The target is a Flavodoxin-like domain-containing protein from Bacillota, and the binder is a 75-residue minibinder.

Target sequence: MRVLIMHSGEGKIADLAQSLQRSFEKEGSRADLVSAAEGSTPISSAPYDLVCLLSSFSGLFKPKVPVEIDNILKRCTRLEGKKGAAFVPAKLGSTKALRLLMSLMERQGMIVDYFSTLSSPADAQSAAQRLASTAR
Starting binder sequence: MADFVIESSEIFPSKFGRVYVVYRINGRDVYFVFPVPEEILRGSSFDKPSPDLEKFLRENAEEIRERALAEAAAQ

A model of the two together, with the target as the first chain:
């Protein structure tokens, strides 16, 4: 399958996004990376079977994601009905942050079928294996 | 037989025929989606489940719990 991986652009998040890309490729998929912190070029999701969104967050009780995440979702076209997966780092507040991230994705019409935390390359491999097996 | 300790759970609705489910089992979180008929979701939001949704979740609580245990076992 073809996977688009969009991420918030911070060093740790970017490293996890690269690990996720490598994990999808190890499973026989093709994966492209796009940093939300770079560029203003429109992105089409049409070539992709799955769009993954990886975001950092701040705050504990009312978490916030970087404004770049909202901006890249608006910059990306053809998201209505697109299959999505949502990821944040594993730390205190992750469930509320996932809830926020998934609500932003649903606002674009995405169908979020997978969500979890990512903290290591092993987490990325597990996520890619699960997502690749369901695409069969 | 593995012993699973359910420590907590959280369920929140989607606007697309599902709820999102988080269970904490044996110190680890498991995440999954559970299907819900669209008419049952009517009137719900991420912050305010409708009475119909609350009833649906009570009626399906055992199935949701069994799914969470299966997700934990698959890790």
């Amino acid at each position: 399958m073809r996977v688009l991986i969009m991420h918030s652009g911070e060093g740790k998040i970017a490293d996890l996004a690269q690990s996720l890309q490598r994990s999808f490729e190890k499973e026989g998929s093709r994966a492209d990376l796009v940093s939300a912190a770079e560029g203003s070029t429109p992105i089409s999701s049409a070539p992709y079977d799955l769009v993954c969104l990886l975001s950092s967050f701040s705050g504990l009780f009312k978490p916030k994601v970087p404004v770049e995440i909202d901006n890249i979702l608006k910059r990306c076209t053809r998201l209505e009905g697109k299959k999505g997966a949502a990821f944040v780092p594993a730390k205190l507040g992750s469930t509320k942050a996932l809830r926020l991230l998934m609500s932003l994705m649903e606002r674009q019409g995405m169908i979020v079928d997978y969500f979890s935390t990512l903290s290591s390359p092993a987490d990325a491999q597990s996520a890619a294996q699960r997502l690749a097996s369901t695409a069969r | 037989m593995a012993d699973f300790v359910i420590e907590s759970s959280e369920i929140f609705p989607s606007k697309f025929g599902r709820v999102y489910v988080v269970y904490r089992i044996n110190g680890r979180d498991v995440y999954f989606v559970f299907p819900v008929p669209e008419e049952i979701l009517r009137g719900s939001s991420f912050d305010k489940p409708s009475p119909d949704l609350e009833k649906f979740l009570r009626e399906n609580a055992e199935e949701i719990r069994e799914r969470a245990l299966a997700e934990a076992a698959a890790q």

Every structure and every effect described here was computed, by comparing how a structure prediction model scored the interfaces, and none was measured in the laboratory.

The first step combined three mutations in the binder: Y31R, F32R and E71K. Tyr31, on the third strand, lay against the target's Leu98, Phe115 and Ser116. Its neighbour Phe32 only grazed Phe115, and Glu71, on the binder's helix, formed a salt bridge with the target's Arg130. The triple mutant was predicted to bind much worse, so the parent sequence stayed as it was. The model no longer placed the binder with confidence, which leaves no new contacts to read. A likely reason is charge: two arginines arrived beside a largely nonpolar patch, and Lys71 would face Arg130 with the same positive charge.

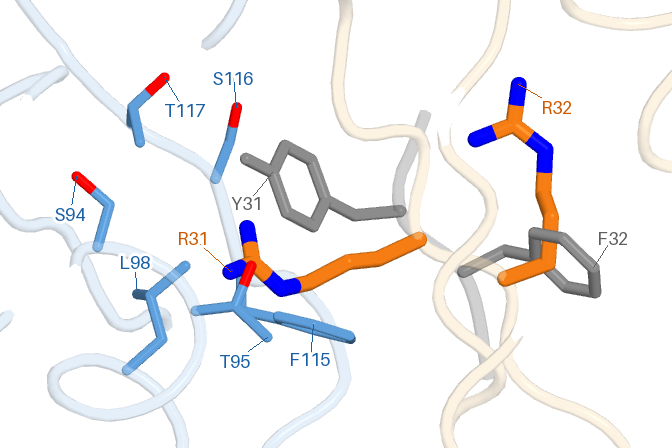
Close-up of Y31R and F32R, with the variant laid onto the earlier design's pose; old side chains are gray, new ones orange, and the target's residues, including Leu98, Phe115 and Ser116, blue. Only one of the repeated predictions is pictured each time, with dashes for its possible hydrogen bonds; the text counts only contacts that most of the models share.

The second step brought together Y20F, F32W and F46Y. Tyr20, on the second strand, sat against the target's Met102, Glu106, Val112 and Phe115 and also hydrogen-bonded to Glu106. Phe32 still just brushed Phe115. Phe46, in a loop, covered Arg99, Ser103 and Glu106, while its backbone hydrogen-bonded to Arg99. The modelled interface deteriorated, and the mutations were dropped. Phe20 kept all of its parent's packing but lost the hydrogen bond to Glu106. Tyr46 gained a hydrogen bond to that same glutamate, yet kept only Arg99 as a packing partner and gave up its backbone bond. Trp32 touched Phe115 as lightly as before, and the binder's Val33 newly reached Phe115. The lost hydroxyl at position 20 may have contributed, though the three changes cannot be separated.

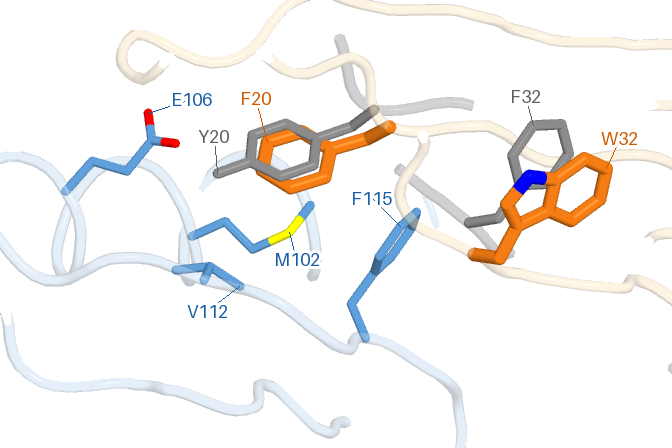
Close-up of Y20F and F32W, with the target's Met102, Glu106, Val112 and Phe115.

The third step returned to two earlier positions with Y31R and E71I. In the parent sequence, Tyr31 was still packed against Leu98, Phe115 and Ser116, and Glu71 was still paired with Arg130. This double mutant ranked lower and was not kept. Again the predicted pose was too uncertain to show what the new residues touched. Isoleucine has no charge to offer Arg130, and arginine is a poor match for a nonpolar patch, so either change could plausibly have hurt.

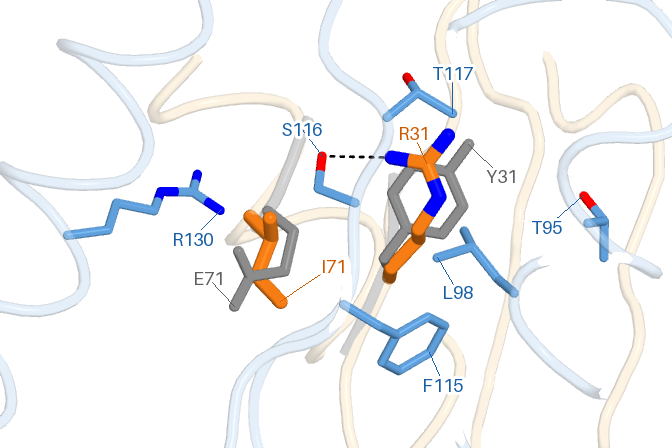
Close-up of Y31R and E71I, with target residues including Leu98, Phe115 and Arg130.

In the fourth step, F12H was paired with F32Y. Phe12, on the first strand, rested against the target's Arg99, and Phe32 had its slight touch on Phe115. The pair was predicted to bind much worse, and the parent sequence stood. No dependable placement came out of the model. Histidine is smaller and more polar than phenylalanine, which may suit this packing position less well, but F32Y could share the blame.

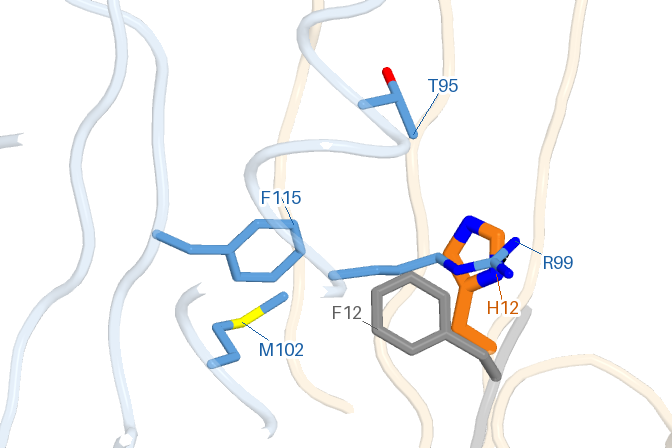
Close-up of F12H, with the target's Thr95, Arg99, Met102 and Phe115.

The fifth step tried a different side chain at each of two positions: F12L and Y31K. The old residues made the contacts already described, Phe12 with Arg99 and Tyr31 with Leu98, Phe115 and Ser116. Here too the result ranked far lower, and neither mutation was carried forward. The pose was once more unreliable. Lysine, like arginine, would bring a positive charge to the patch around Leu98 and Phe115, while leucine lacks the aromatic ring of Phe12; which mattered more is unknown.

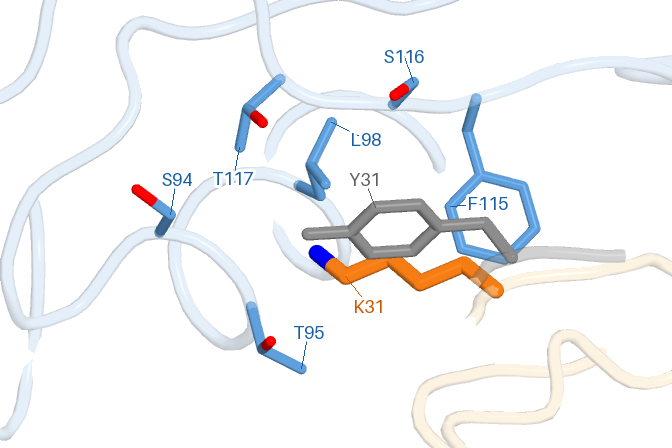
Close-up of Y31K, with the variant laid onto the earlier design's pose and the target's Leu98, Phe115 and Ser116 among the residues drawn.

The sixth step joined Y31F to F46M. Tyr31 still covered Leu98, Phe115 and Ser116, and Phe46 still covered Arg99, Ser103 and Glu106 while its backbone bonded to Arg99. This time the modelled interface improved, and the double mutant became the new parent sequence. Phe31 kept all the old contacts and added Thr117. Met46 held on to the backbone bond and to Arg99 and Ser103, exchanging Glu106 for Met102. Both new side chains are nonpolar, which probably suits these surfaces, but the step does not reveal how the gain was divided.

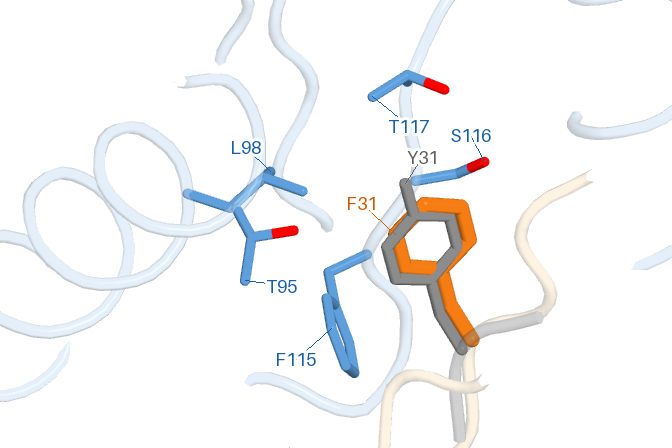
Close-up of Y31F, with the target's Leu98, Phe115, Ser116 and Thr117 among the residues drawn.

The seventh step shortened two side chains, with F16L and R18A. Phe16, in the loop after the first strand, nestled against the target's Glu106, Gly109 and Ile111. Arg18, on the second strand, formed a salt bridge with Asp113 and a hydrogen bond to the backbone of Val112. The pair was predicted to bind far worse and was rejected. Leu16 kept only Ile111, and Ala18 made no steady contact at all. Ser14 lost its hydrogen bond to Glu106 and Met46 its packing on Met102, while Tyr20 gained a bond to the backbone of Val112 and Val33 reached Phe115. Losing the charge that paired with Asp113 is a plausible part of the harm, alongside the smaller residue at 16.

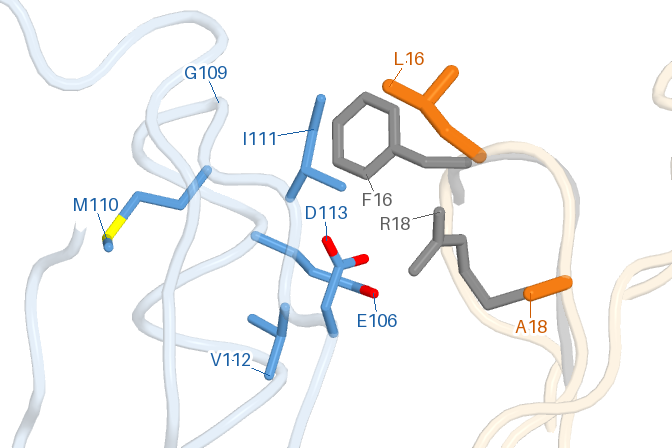
Close-up of F16L and R18A, with target residues including Glu106, Ile111, Val112 and Asp113.

The eighth step was a single mutation, F32M, at the position that merely skimmed Phe115. It ranked lower than the parent sequence and was set aside. Met32 touched Phe115 just as lightly. Nearby, Tyr20 picked up a hydrogen bond to the backbone of Val112 but no longer packed on Glu106. These small shifts do not explain the result.

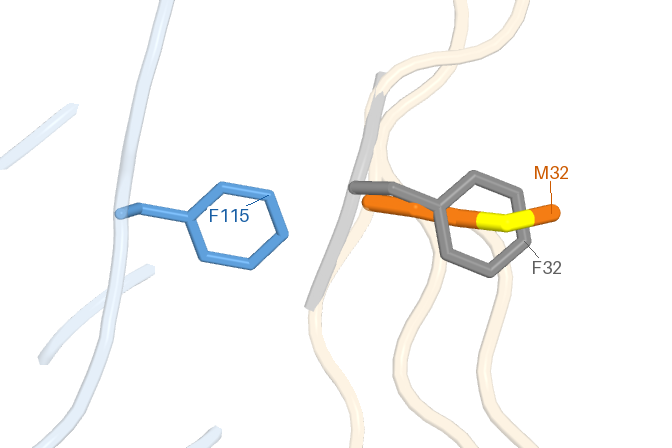
Close-up of F32M, with the target's Phe115.

The ninth step was another single mutation, V33I. Val33, on the third strand, packed against the target's Asp113. The change was expected to help, and it was carried forward. Ile33 kept Asp113 and also reached Phe115, probably because isoleucine is slightly larger than valine and equally nonpolar.

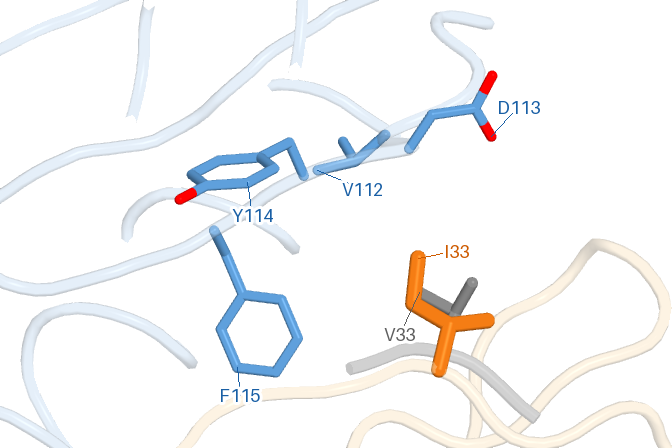
Close-up of V33I, with the target's Val112, Asp113, Tyr114 and Phe115.

The tenth step combined V22N with M46H. Val22, on the second strand, sat against Thr95 and Phe115, and Met46 lay over Arg99, Met102 and Ser103. The modelled interface deteriorated badly, so the parent sequence was retained. The binder could not be placed reliably. Both mutations put a more polar side chain where a nonpolar one had packed, a likely problem at either site.

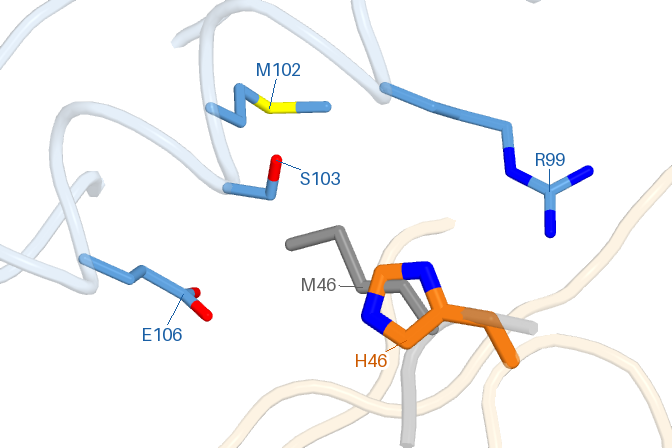
Close-up of M46H, with the target's Arg99, Met102, Ser103 and Glu106.

The eleventh step changed three residues: K15E, F16Y and Y20K. Lys15 held Glu106 through two hydrogen bonds, one from its own backbone and one from its side chain to the glutamate's backbone. Phe16 packed on Glu106, Gly109 and Ile111. Tyr20 sat among Met102, Glu106, Val112 and Phe115, with hydrogen bonds to Glu106 and to the backbone of Val112. The triple mutant was predicted to bind far worse and was discarded, again without a trustworthy pose. Glu15 would place a negative charge near Glu106, a plausible source of repulsion, but the other two changes may have mattered as much.

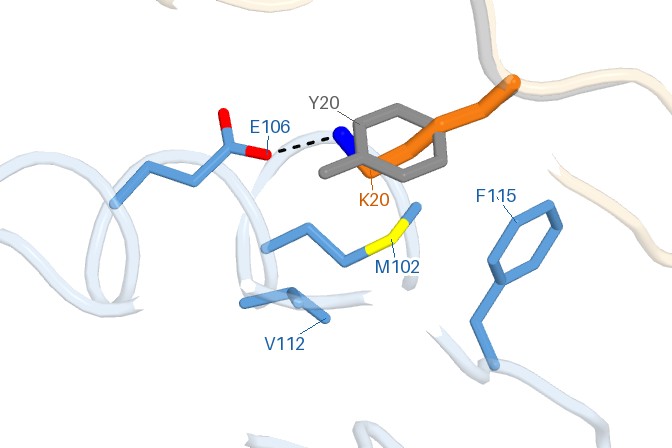
Close-up of Y20K, with the target's Met102, Glu106, Val112 and Phe115.

The twelfth step paired K15M with F32Y. Lys15 had the same two hydrogen bonds to Glu106, and Phe32 the same faint touch on Phe115. The outcome was a much lower rank, and nothing was carried forward. Met15 kept the backbone bond and packed on Glu106, but its side chain, which cannot hydrogen-bond as lysine's does, lost the other bond. Tyr32 met Phe115 no more firmly than Phe32 had. The lost bond may account for some of the drop, though F32Y cannot be excluded.

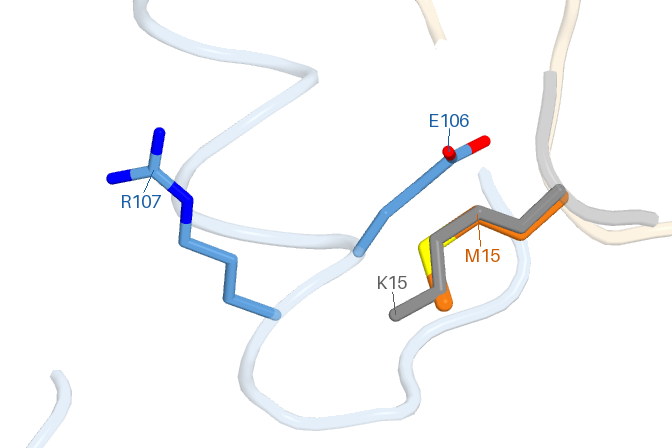
Close-up of K15M, with the target's Glu106 and Arg107.

The thirteenth step made three conservative mutations away from the target: G17A and S45T in loops, and D52E on the helix. None of the old residues had a steady contact with it. The combination was predicted to bind better and became the parent sequence. The new residues made no steady contact either, so the interface does not explain the gain, nor which mutation produced it.

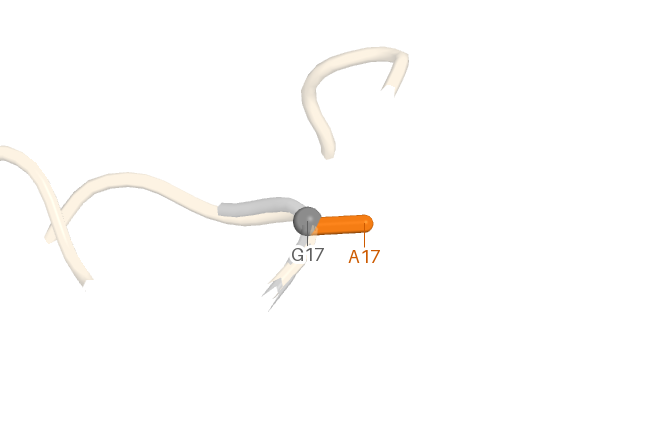
Close-up of G17A, where no target residue is close enough to be drawn.

The fourteenth step combined V5I with D47E. Val5, in a loop near the start of the chain, touched nothing on the target, while Asp47 formed a salt bridge with Arg99. The variant ranked about level with the parent sequence, which was kept. Ile5 remained clear of the target, and Glu47 only skimmed Arg99. Phe12 exchanged Thr95 for Met102. The weakened salt bridge evidently carried no clear net cost in this pairing.

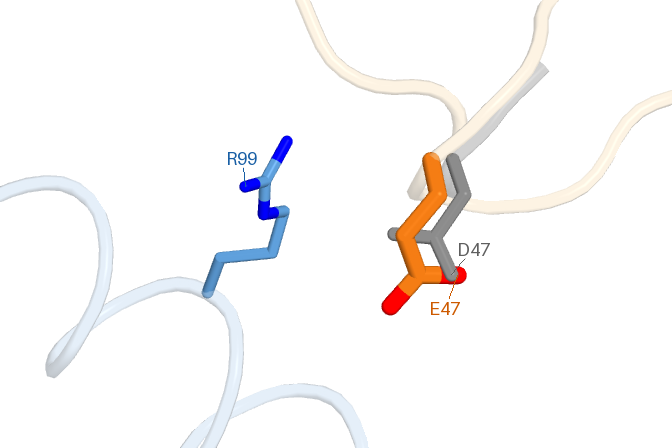
Close-up of D47E, with the target's Arg99.

The fifteenth step was F4Y alone, at another loop position without a steady target contact. It made essentially no difference and was not adopted. Tyr4 also stayed away from the target, and Phe12 again traded Thr95 for Met102, a shift that evidently mattered little.

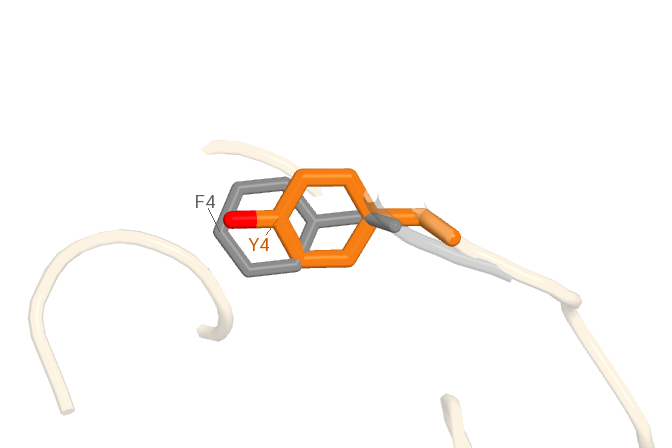
Close-up of F4Y, where no target residue is close enough to be drawn.

The sixteenth step brought D47E back, now with S9H. Ser9, on the first strand, had no steady contact with the target, and Asp47 still held its salt bridge with Arg99. The pair ranked higher and was carried forward. His9 made no steady contact, and Glu47 again just grazed Arg99. Since D47E had brought no gain alongside V5I, S9H may be the source of the improvement, but it was never tried alone and the contacts offer no reason.

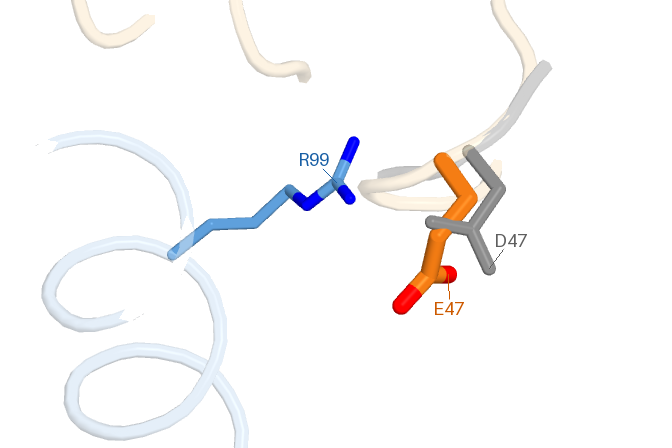
Close-up of D47E in the pairing with S9H, with the target's Arg99.

That last variant was the best of the run, predicted to bind much better than the starting design, with a confidently modelled interface.

Final binder sequence: MADFVIESHEIFPSKFARVYVVYRINGRDVFFIFPVPEEILRGSTMEKPSPELEKFLRENAEEIRERALAEAAAQ

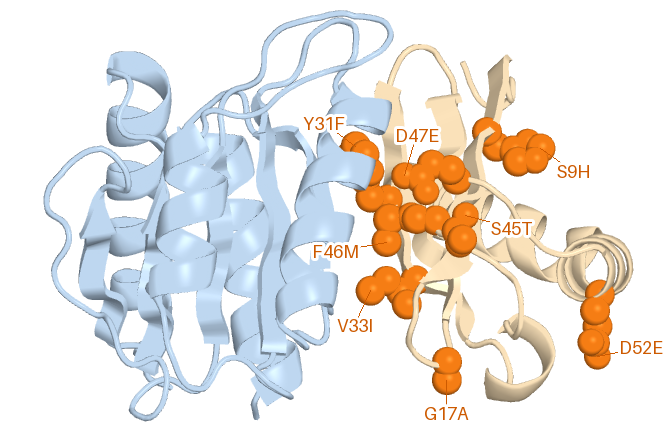
The whole final complex, with the target in pale blue, the binder in pale orange, and the side chains that differ from the start shown as orange spheres.

Taken together, the predictions favor a binder that sets nonpolar side chains against the target's Leu98 and Phe115 and surrounds them with a few well-matched polar contacts. At position 31 they favor phenylalanine over tyrosine, although that change came with F46M, and every variant with lysine or arginine there fared worse. Isoleucine at 33 has the clearest support, having been tested alone. Val22 and Phe12 are best left nonpolar, and Phe12 preferably aromatic, though their replacements were only tried in company. Position 46, over Arg99 and Met102, seems to suit methionine better than tyrosine or histidine, with the same caution.

Around Glu106, the predictions favor keeping Lys15, whose side chain bonds to the glutamate's backbone, and Tyr20, which combines packing with a hydrogen bond. Phe16 appears to need its full size, and Arg18 its positive charge opposite Asp113. Glu71 is worth keeping opposite Arg130, since both replacements appeared in weaker designs, always beside Y31R. Phe32 should also stay: methionine alone was predicted to hurt, even though the residue hardly meets the target. What to avoid, then, is charge in the nonpolar patch, a lost or reversed charge opposite Asp113 or Arg130, and trimmed side chains at the loop. Finally, residues that never touch the target can still shift the prediction, for reasons the contacts do not show.